# Replacing side chains in an antibody against a helix-turn-helix protein

The binder covers a surface built from two helices and a stretch of strands, where exposed hydrophobic side chains lie among acidic and basic ones. The target is a helix-turn-helix domain-containing protein from Halanaerobium, possibly a single domain of it, and the binder is an antibody Fv.

Target: MGLIEKIADDLDKLNKKIDKLAVEKSVAAAESKFKDKEGLKDFEAAEYLGVSKSSILRHKEQLPHAYLGNRLIFPKSALRKWLTEKSIENVDQKVIEKDGYKIRKLD

Starting design: VH: QVQLVQSGAEVKKPGSSVKVSCEASGVTFSDSAFSWVRQAPGQGLEWMGGIILLSGTTNYAQKFQGRVTITADGLTSTVYMELSRLRSEDTAVYFCARPITLGGPFPLGMGIWGQGTMVTVSA VL: DIQMTQSPSSLSASVGDRVTITCRASQSISKQLNWYQQKPGKAPSLLIFSVLFMISGVPSRFSGSGSGTDFTLTISSLQPEDFATYYCQQTWDYPWTFGQGTKVEIK

Predicted complex (target, then binder):
């Protein structure tokens, strides 16, 4: 690997780490903002998941939700569990390096 | 290399409080979550509570609610657990641990553990 | 609170034996179940987390399975260094809870 390719590869890895950290901070900020609210409205659930309101409504049947009359409610604790499950399911790497760990996915 | 180094053993009287420290190194502290787990002599592991630093969220086991406080100091990269109104049954080794996260701020398995701090409560 | 029940509480086995430890949750926890090993006088060590991930350096003779309420840790051929106490732990909901432990002893 040449010096220019090494520098470009290092920059790409750093950008991916920044993107992951930004997502983690966004979800953490939403968790703090809604710490006292369990029943989230569609736009609040969108903020919690970091997606658009239209994406929430389009995919509602794949998300934990309930109706109070005609009002659509997303339980925050159920969204947290759902997000955690999807984060686990969507790991496609056989080997992950995180914080000094080497982690192997089974299967 | 990630390490969690805890404060030394303590002997306490019933009714007093103890504050155990856990200093983290080799990791970005503000991205971290931490848990406290205790183990009475000859007994199993008992989760006491945890803190997620990104969100500032704390969670405590109901058994310890009102007696345990978990705090953090980013300047010294140190997490603290304070347990008040000590009783003899609080005699245990107290561990801090750092959970792993994958793609979100929510902690999973506890990958790195401190060495443990023996707290003895006796009259 | 989610109660975690391990079985058996202790067992005696010989080097080379296949060992199976079970863990039952009082409600579904999906795959959010971790396994730890603890030797006397030491902190616990993480073996497997979220059923699917193994820490590098953990021998391949260790495996985990399960989803929902019933989970299994298997050691395919017990080695001298595997005589220890094993704990399951759920991370599905707060408070996090451990099983009572399974002590694996030399027969």
């Amino acid at each position: 690997m040449g010096l220019i390719e090494k520098i470009a590869d290092d920059l790409d890895k750093l950008n991916k780490k920044i993107d992951k950290l930004a997502v983690e901070k966004s979800v953490a900020a939403a968790e703090s903002k809604f710490k006292d609210k369990e029943g989230l409205k569609d736009f609040e659930a969108a903020e919690y998941l970091g997606v658009s309101k239209s994406s929430i409504l389009r995919h509602k049947e794949q998300l934990p939700h309930a109706y109070l009359g005609n009002r659509l409610i997303f339980p925050k604790s159920a969204l947290r569990k759902w997000l955690t499950e999807k984060s686990i399911e969507n790991v496609d790497q056989k080997v992950i390096e995180k914080d000094g760990y080497k982690i192997r996915k089974l299967d | 290399q990630v390490q969690l180094v805890q404060s030394g053993a303590e002997v306490k009287k019933p009714g007093s409080s103890v504050k155990v420290s856990c200093e983290a190194s080799g990791v970005t502290f503000s991205d971290s979550a931490f848990s406290w787990v205790r183990q009475a002599p000859g007994q199993g592991l008992e989760w006491m509570g945890g803190i997620i630093l990104l969100s500032g969220t704390t969670n405590y086991a109901q058994k310890f609610q009102g007696r345990v406080t978990i705090t953090a100091d980013g300047l010294t990269s140190t997490v603290y657990m304070e347990l008040s109104r000590l009783r003899s049954e609080d005699t245990a080794v107290y561990f801090c641990a750092r959970p792993i996260t994958l793609g979100g701020p929510f902690p999973l398995g506890m990958g790195i553990w401190g060495q443990g701090t023996m707290v003895t409560v006796s009259a | 609170d989610i109660q975690m029940t391990q079985s058996p509480s202790s067992l005696s086995a010989s080097v080379g034996d296949r060992v199976t430890i079970t863990c039952r949750a009082s409600q579904s926890i999906s795959k959010q179940l971790n396994w730890y090993q603890q030797k006397p006088g030491k902190a616990p060590s993480l073996l497997i987390f979220s059923v699917l991930f193994m820490i590098s350096g953990v021998p391949s003779r260790f495996s985990g399975s399960g989803s929902g309420t019933d989970f299994t840790l298997t050691i395919s051929s017990l080695q001298p260094e595997d005589f220890a106490t094993y704990y399951c732990q759920q991370t599905w909901d707060y408070p996090w809870t451990f099983g009572q432990g399974t002590k694996v002893e030399i027969k």

All structures and outcomes here are computational predictions from a structural model, plausible but not verified by measurement. Numbering runs sequentially along each chain. Binder residues are labelled heavy or light, and all others belong to the target. Each design is built on and compared with the incumbent, the best so far.

## Design 1: heavy Leu102 to Val, heavy Gly103 to Leu

What follows from shrinking one CDR-H3 residue and enlarging its neighbour?

Result. The design ranks better and becomes the incumbent. Heavy Leu102 only grazed Ser87, Val91 and Ile96; valine packs against Lys98 and Asp99, and its backbone hydrogen-bonds to Lys20. Heavy Leu103 now brushes the vacated, mostly hydrophobic patch. The loop may fit better, though neither replacement is tested alone.

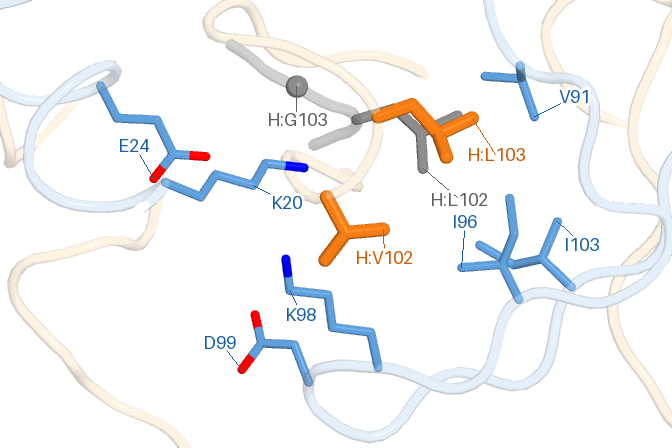
Heavy Leu102 to Val and Gly103 to Leu near target Lys20, Val91, Ile96 and Lys98, with old side chains gray, new ones orange and target residues blue. Throughout, dashed lines are the polar contacts of just the one model drawn; a bond that most other predictions lack is treated as absent in the text.

## Design 2: heavy Arg98 to Met, heavy Phe106 to Leu

How does CDR-H3 fare with two aliphatic substitutes?

Result. It ranks far worse. Heavy Met98 cannot keep arginine's salt bridge to Asp99 and loses the hydrogen bonds to Tyr101. Heavy Phe106 lay against Val27, Glu31, Arg80 and Leu83, whereas leucine retains only Arg80. Either loss could be responsible.

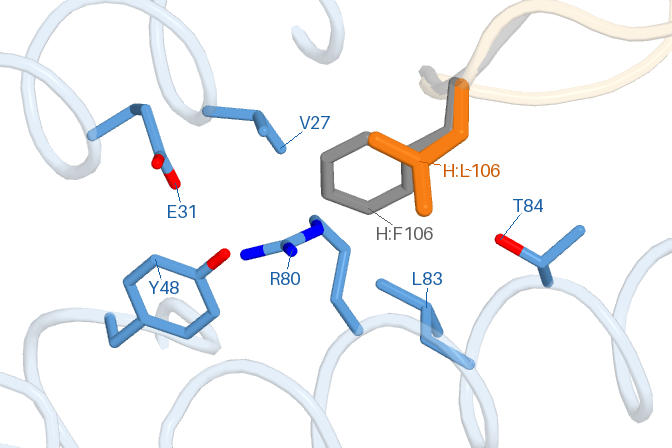
Heavy Phe106 to Leu among target Val27, Glu31, Arg80 and Leu83.

## Design 3: heavy Leu108 to Arg, light Tyr94 to Trp

What do a charge in CDR-H3 and a larger ring in CDR-L3 do?

Result. They are predicted to be strongly deleterious. Heavy Leu108 lightly touched Thr84 and Ile88; arginine hydrogen-bonds to Ser87 and the Thr84 backbone. Light Trp94, however, loses tyrosine's packing on Arg80. That loss, or placing a charge near hydrophobic Ile88, may outweigh the new bonds.

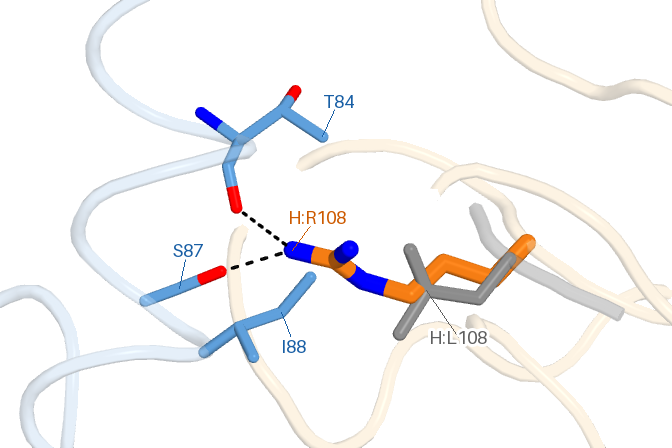
Heavy Leu108 to Arg beside target Thr84, Ser87 and Ile88.

## Design 4: heavy Leu54 to Lys, heavy Phe106 to Tyr

What comes of adding a charge to CDR-H2 and a hydroxyl to CDR-H3?

Result. This pair comes out ahead in the prediction and is carried forward. Heavy Tyr106 keeps the ring's packing and adds hydrogen bonds to Glu31 and Tyr48. Heavy Lys54 only skims Glu24 and Ala28, where leucine packed, but its charge may suit this acidic helix face.

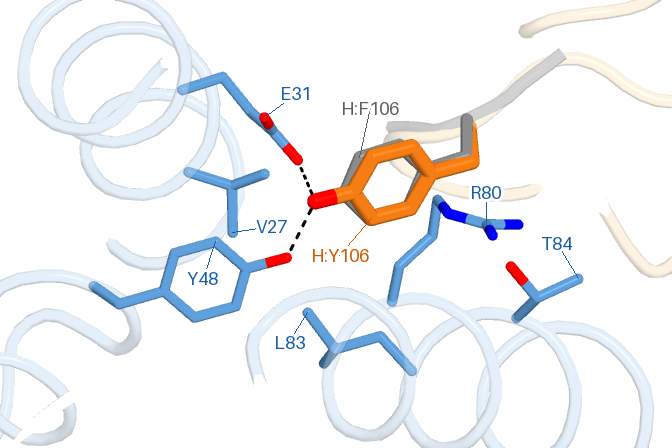
Heavy Phe106 to Tyr among target Val27, Glu31, Tyr48 and Arg80.

## Design 5: heavy Leu103 to Lys, light Phe49 to Tyr

How does a CDR-H3 lysine combine with a framework tyrosine?

Result. The design ranks far worse, and the model cannot place it reliably. Heavy Leu103 sat near Val91 and Ile96, and light Phe49 packed on Ile103. Both replacements bring polar groups toward hydrophobic surface, a possible cause that cannot be checked without a pose.

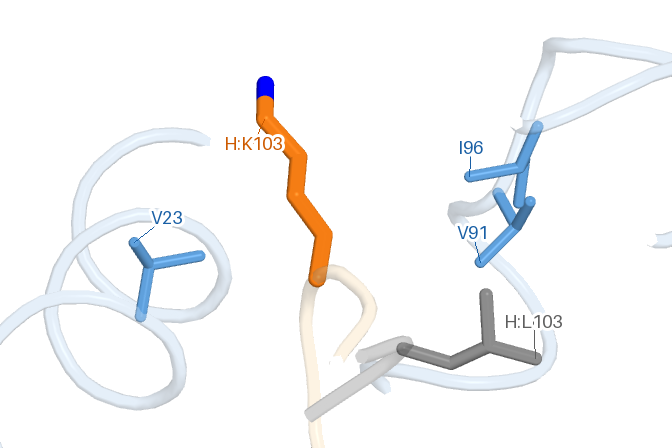
Heavy Leu103 to Lys with target Val23, Val91 and Ile96.

## Design 6: heavy Ser55 to Tyr, light Phe53 to Tyr

What happens with a tyrosine in each chain's second CDR?

Result. The pair is predicted to be beneficial, giving a new incumbent. Heavy Ser55 reached only Ala28, while tyrosine spreads across Val27, Ala28 and Glu31. Light Tyr53 preserves packing on Ile88, Val91, Ile103 and Lys105 and adds a hydrogen bond to the Ile88 backbone. Both plausibly contribute.

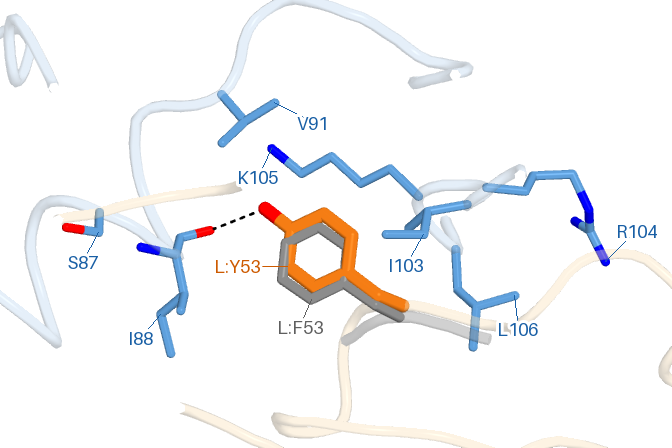
Light Phe53 to Tyr against target Ile88, Val91, Ile103 and Lys105.

## Design 7: heavy Tyr55 to Asp, light Ser56 to Thr

How do an acid in CDR-H2 and an extra methyl in CDR-L2 compare with the incumbent?

Result. They come out far behind. Heavy Asp55 loses Val27 and puts negative charge against Glu31, which probably repels it. Light Thr56 keeps serine's contacts with Lys102 and adds a hydrogen bond, making it the less likely cause.

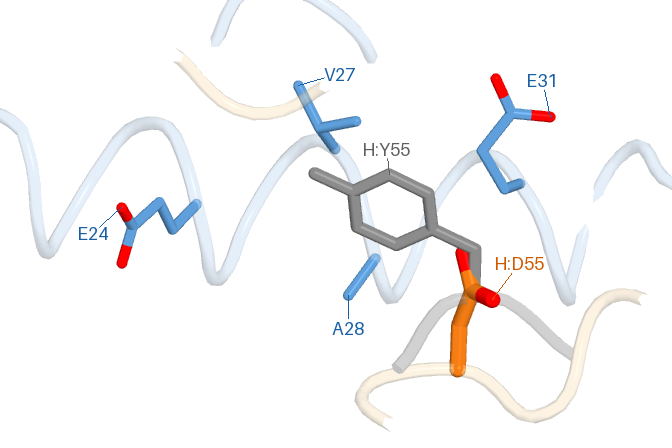
Heavy Tyr55 to Asp near target Glu24, Val27, Ala28 and Glu31.

## Design 8: heavy Ile112 to Leu, light Tyr94 to Ile

What is the effect of an isomer in CDR-H3 and a branched chain in CDR-L3?

Result. The design ranks worse. Heavy Leu112 hardly reaches Tyr101, on which isoleucine packed, and light Ile94 gives up tyrosine's contact with Arg80. Both remain hydrophobic, so shape seems to matter.

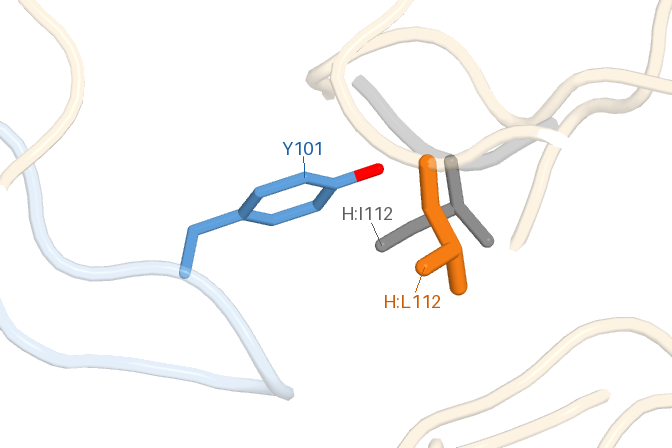
Heavy Ile112 to Leu beside target Tyr101.

## Design 9: heavy Arg98 to Tyr, light Asp93 to Arg

What if CDR-H3 loses an arginine and CDR-L3 gains one?

Result. The change is predicted to be strongly deleterious, and no dependable pose emerges. Heavy Arg98 paired with Asp99, and light Asp93 with Arg80 and Lys81. Neither substitute can form those salt bridges, and light Arg93 would face like charges.

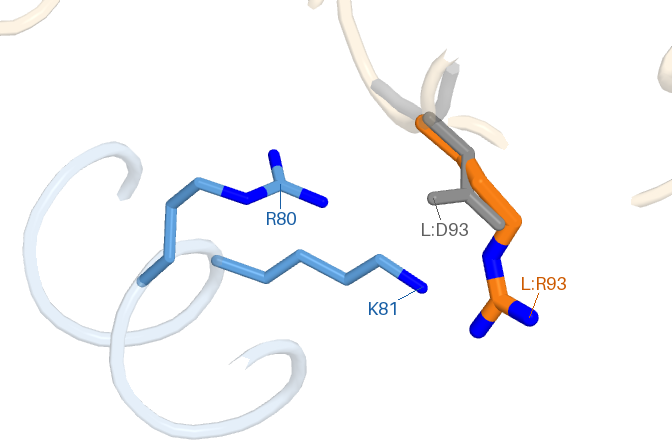
Light Asp93 to Arg, overlaid on the incumbent's pose, near target Arg80 and Lys81.

## Design 10: heavy Ile100 to Thr, light Tyr94 to Ser

How do small hydroxyl residues serve in the two third CDRs?

Result. They rank far worse. Heavy Thr100 still packs on Tyr101, though with less nonpolar surface than isoleucine. Light Ser94 makes no lasting contact. Like tryptophan and isoleucine there, it loses Arg80, suggesting that tyrosine fits particularly well.

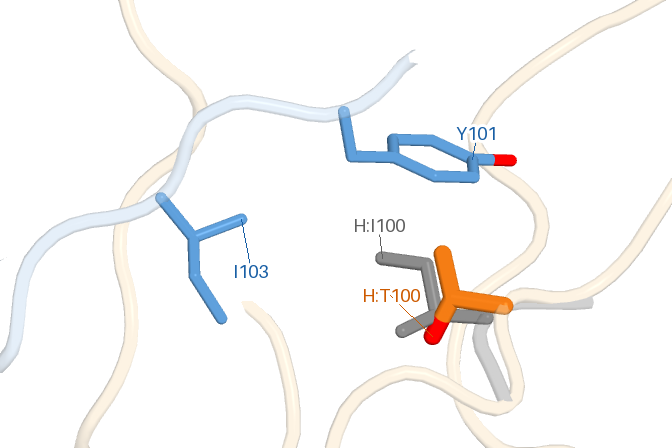
Heavy Ile100 to Thr beside target Tyr101 and Ile103.

## Design 11: heavy Tyr106 to Phe, light Ser30 to Thr

What follows when CDR-H3 drops a hydroxyl and CDR-L1 adds a methyl?

Result. The change is predicted to be neutral, and the incumbent stays. Heavy Phe106 loses the hydrogen bonds to Glu31 and Tyr48 but packs on Val27, Arg80 and Leu83. Light Thr30 holds Glu85 as serine did. The ring appears more important than its hydroxyl.

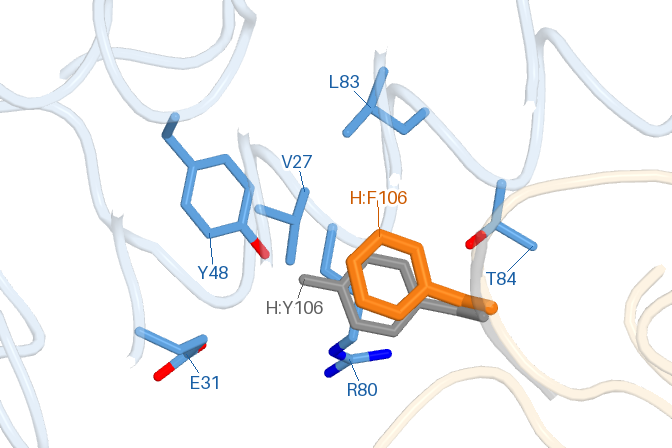
Heavy Tyr106 to Phe among target Val27, Glu31, Tyr48 and Leu83.

## Design 12: heavy Tyr106 to Gln, heavy Gly111 to Val

How does CDR-H3 respond to an amide and an added side chain?

Result. It comes out behind. Heavy Gln106 keeps Arg80 and gains Thr84, but leaves Val27, Glu31 and Tyr48. Heavy Val111 packs on Tyr101, which glycine only brushed. The missing ring is a plausible cause, although valine may also constrain the loop.

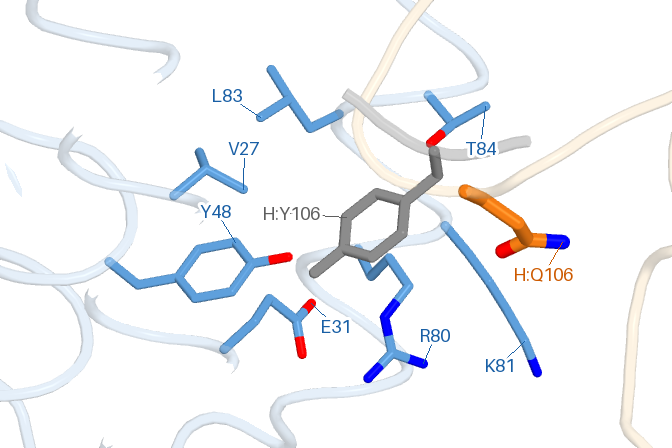
Heavy Tyr106 to Gln among target Val27, Tyr48, Arg80 and Thr84.

## Design 13: heavy Tyr106 to Phe, light Gln32 to Arg

How does this phenylalanine fare alongside a CDR-L1 arginine?

Result. The design ranks far worse. Heavy Phe106 packs as in Design 11, so suspicion falls on light Arg32. It trades glutamine's packing on Thr84 for Ile88 and a salt bridge to Glu85, while light Ser30 stops packing on Glu85. These contacts do not explain so large a drop.

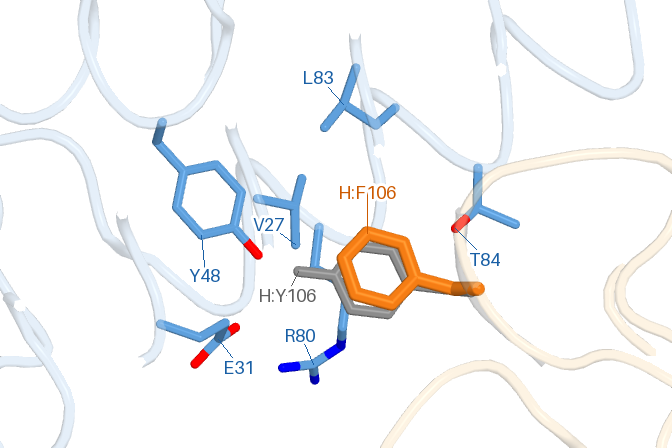
Heavy Tyr106 to Phe near target Val27, Arg80, Leu83 and Thr84.

## Design 14: heavy Tyr55 to His, heavy Leu103 to Asp

What do a smaller ring in CDR-H2 and an acid in CDR-H3 bring?

Result. They fall far behind, with the binder's position left uncertain. Histidine offers less surface than heavy Tyr55 laid over Val27, Ala28 and Glu31. Heavy Asp103, like the earlier lysine, may be poorly suited to the patch around Val91 and Ile96.

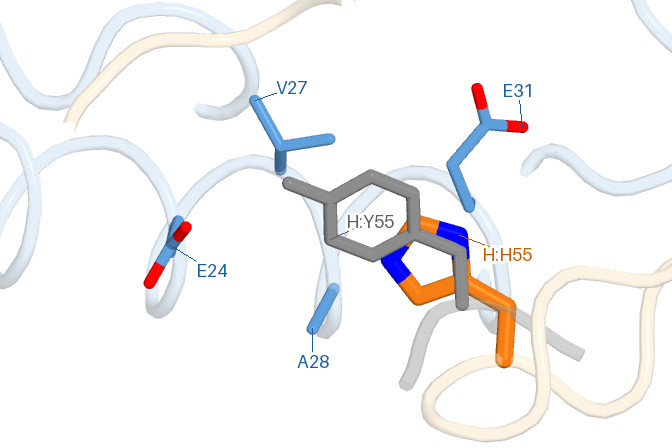
Heavy Tyr55 to His, overlaid on the incumbent's pose, near target Val27, Ala28 and Glu31.

## Design 15: heavy Tyr55 to Ser, heavy Gly104 to His

What if CDR-H2 gives up a ring and CDR-H3 acquires one?

Result. The exchange is predicted to be strongly deleterious. Heavy Ser55 retains only Glu31. Heavy His104 packs on Leu83, Thr84 and Ser87 and hydrogen-bonds to Thr84, where glycine made little contact. These gains may not offset the lost tyrosine, or the loop may need glycine's flexibility.

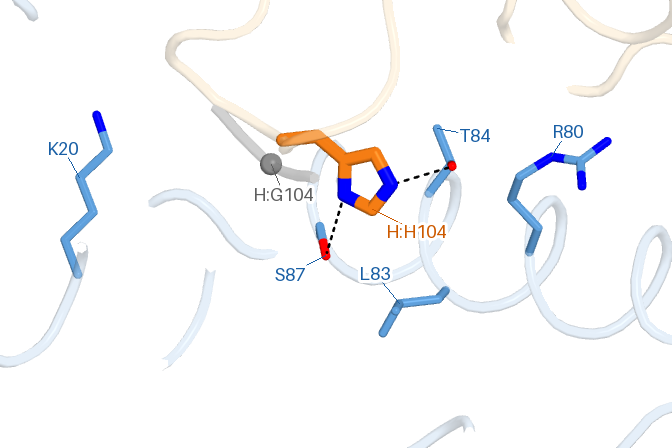
Heavy Gly104 to His beside target Leu83, Thr84 and Ser87.

## Design 16: heavy Tyr55 to Ser, heavy Leu103 to Gly

How does restoring two starting residues in CDR-H2 and CDR-H3 turn out?

Result. It ranks far worse. Heavy Ser55 merely grazes Glu31, Ser32 and Lys35, and heavy Lys54 loses its salt bridge to Glu24. Heavy Gly103 gains a backbone hydrogen bond to Ser87 but leaves Val91 and Ile96. Reduced hydrophobic cover is a likely explanation.

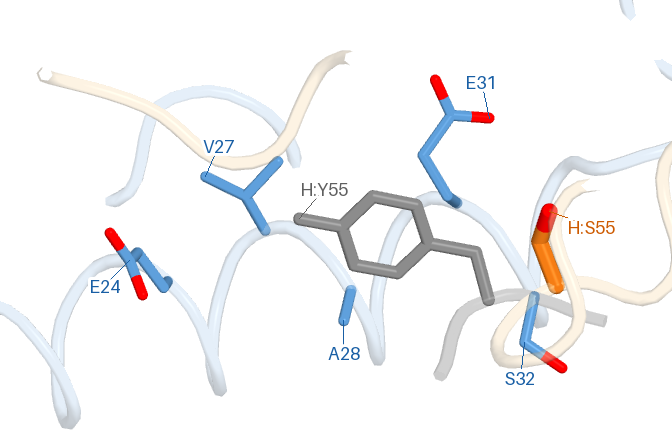
Heavy Tyr55 to Ser near target Val27, Ala28, Glu31 and Ser32.

## What the target wants

Design 6 is the best overall, ranking far better than the start with a confidently predicted interface. It carries heavy Lys54, Tyr55, Val102, Leu103 and Tyr106, and light Tyr53.

Final design: VH: QVQLVQSGAEVKKPGSSVKVSCEASGVTFSDSAFSWVRQAPGQGLEWMGGIILKYGTTNYAQKFQGRVTITADGLTSTVYMELSRLRSEDTAVYFCARPITVLGPYPLGMGIWGQGTMVTVSA VL: DIQMTQSPSSLSASVGDRVTITCRASQSISKQLNWYQQKPGKAPSLLIFSVLYMISGVPSRFSGSGSGTDFTLTISSLQPEDFATYYCQQTWDYPWTFGQGTKVEIK

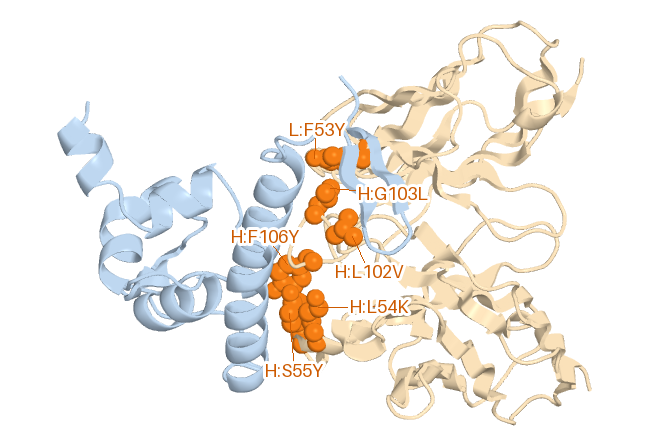
The final complex, with the target pale blue, the binder pale orange and side chains that differ from the start as orange spheres.

Because replacements come in pairs, individual preferences are inferences. The predictions favor aromatic rings on the helices: tyrosine at heavy 55 over Val27 and Ala28, tyrosine or phenylalanine at heavy 106 between Val27 and Arg80, and tyrosine at light 94 against Arg80 and light 53 against Ile88. They also favor matched charges, with heavy Arg98 at Asp99, heavy Lys54 at Glu24 and light Asp93 at Arg80 and Lys81.

Along the strands, the favored design keeps heavy Ile100 and Ile112 on Tyr101, heavy Val102 on Lys98, light Phe49 on Ile103, and CDR-L2 backbone bonds to Lys102, Arg104 and Leu106. The predictions discourage shrinking the rings, placing like charges together, and putting charge at heavy 103, heavy 108 or light 32, even where a new hydrogen bond or salt bridge forms.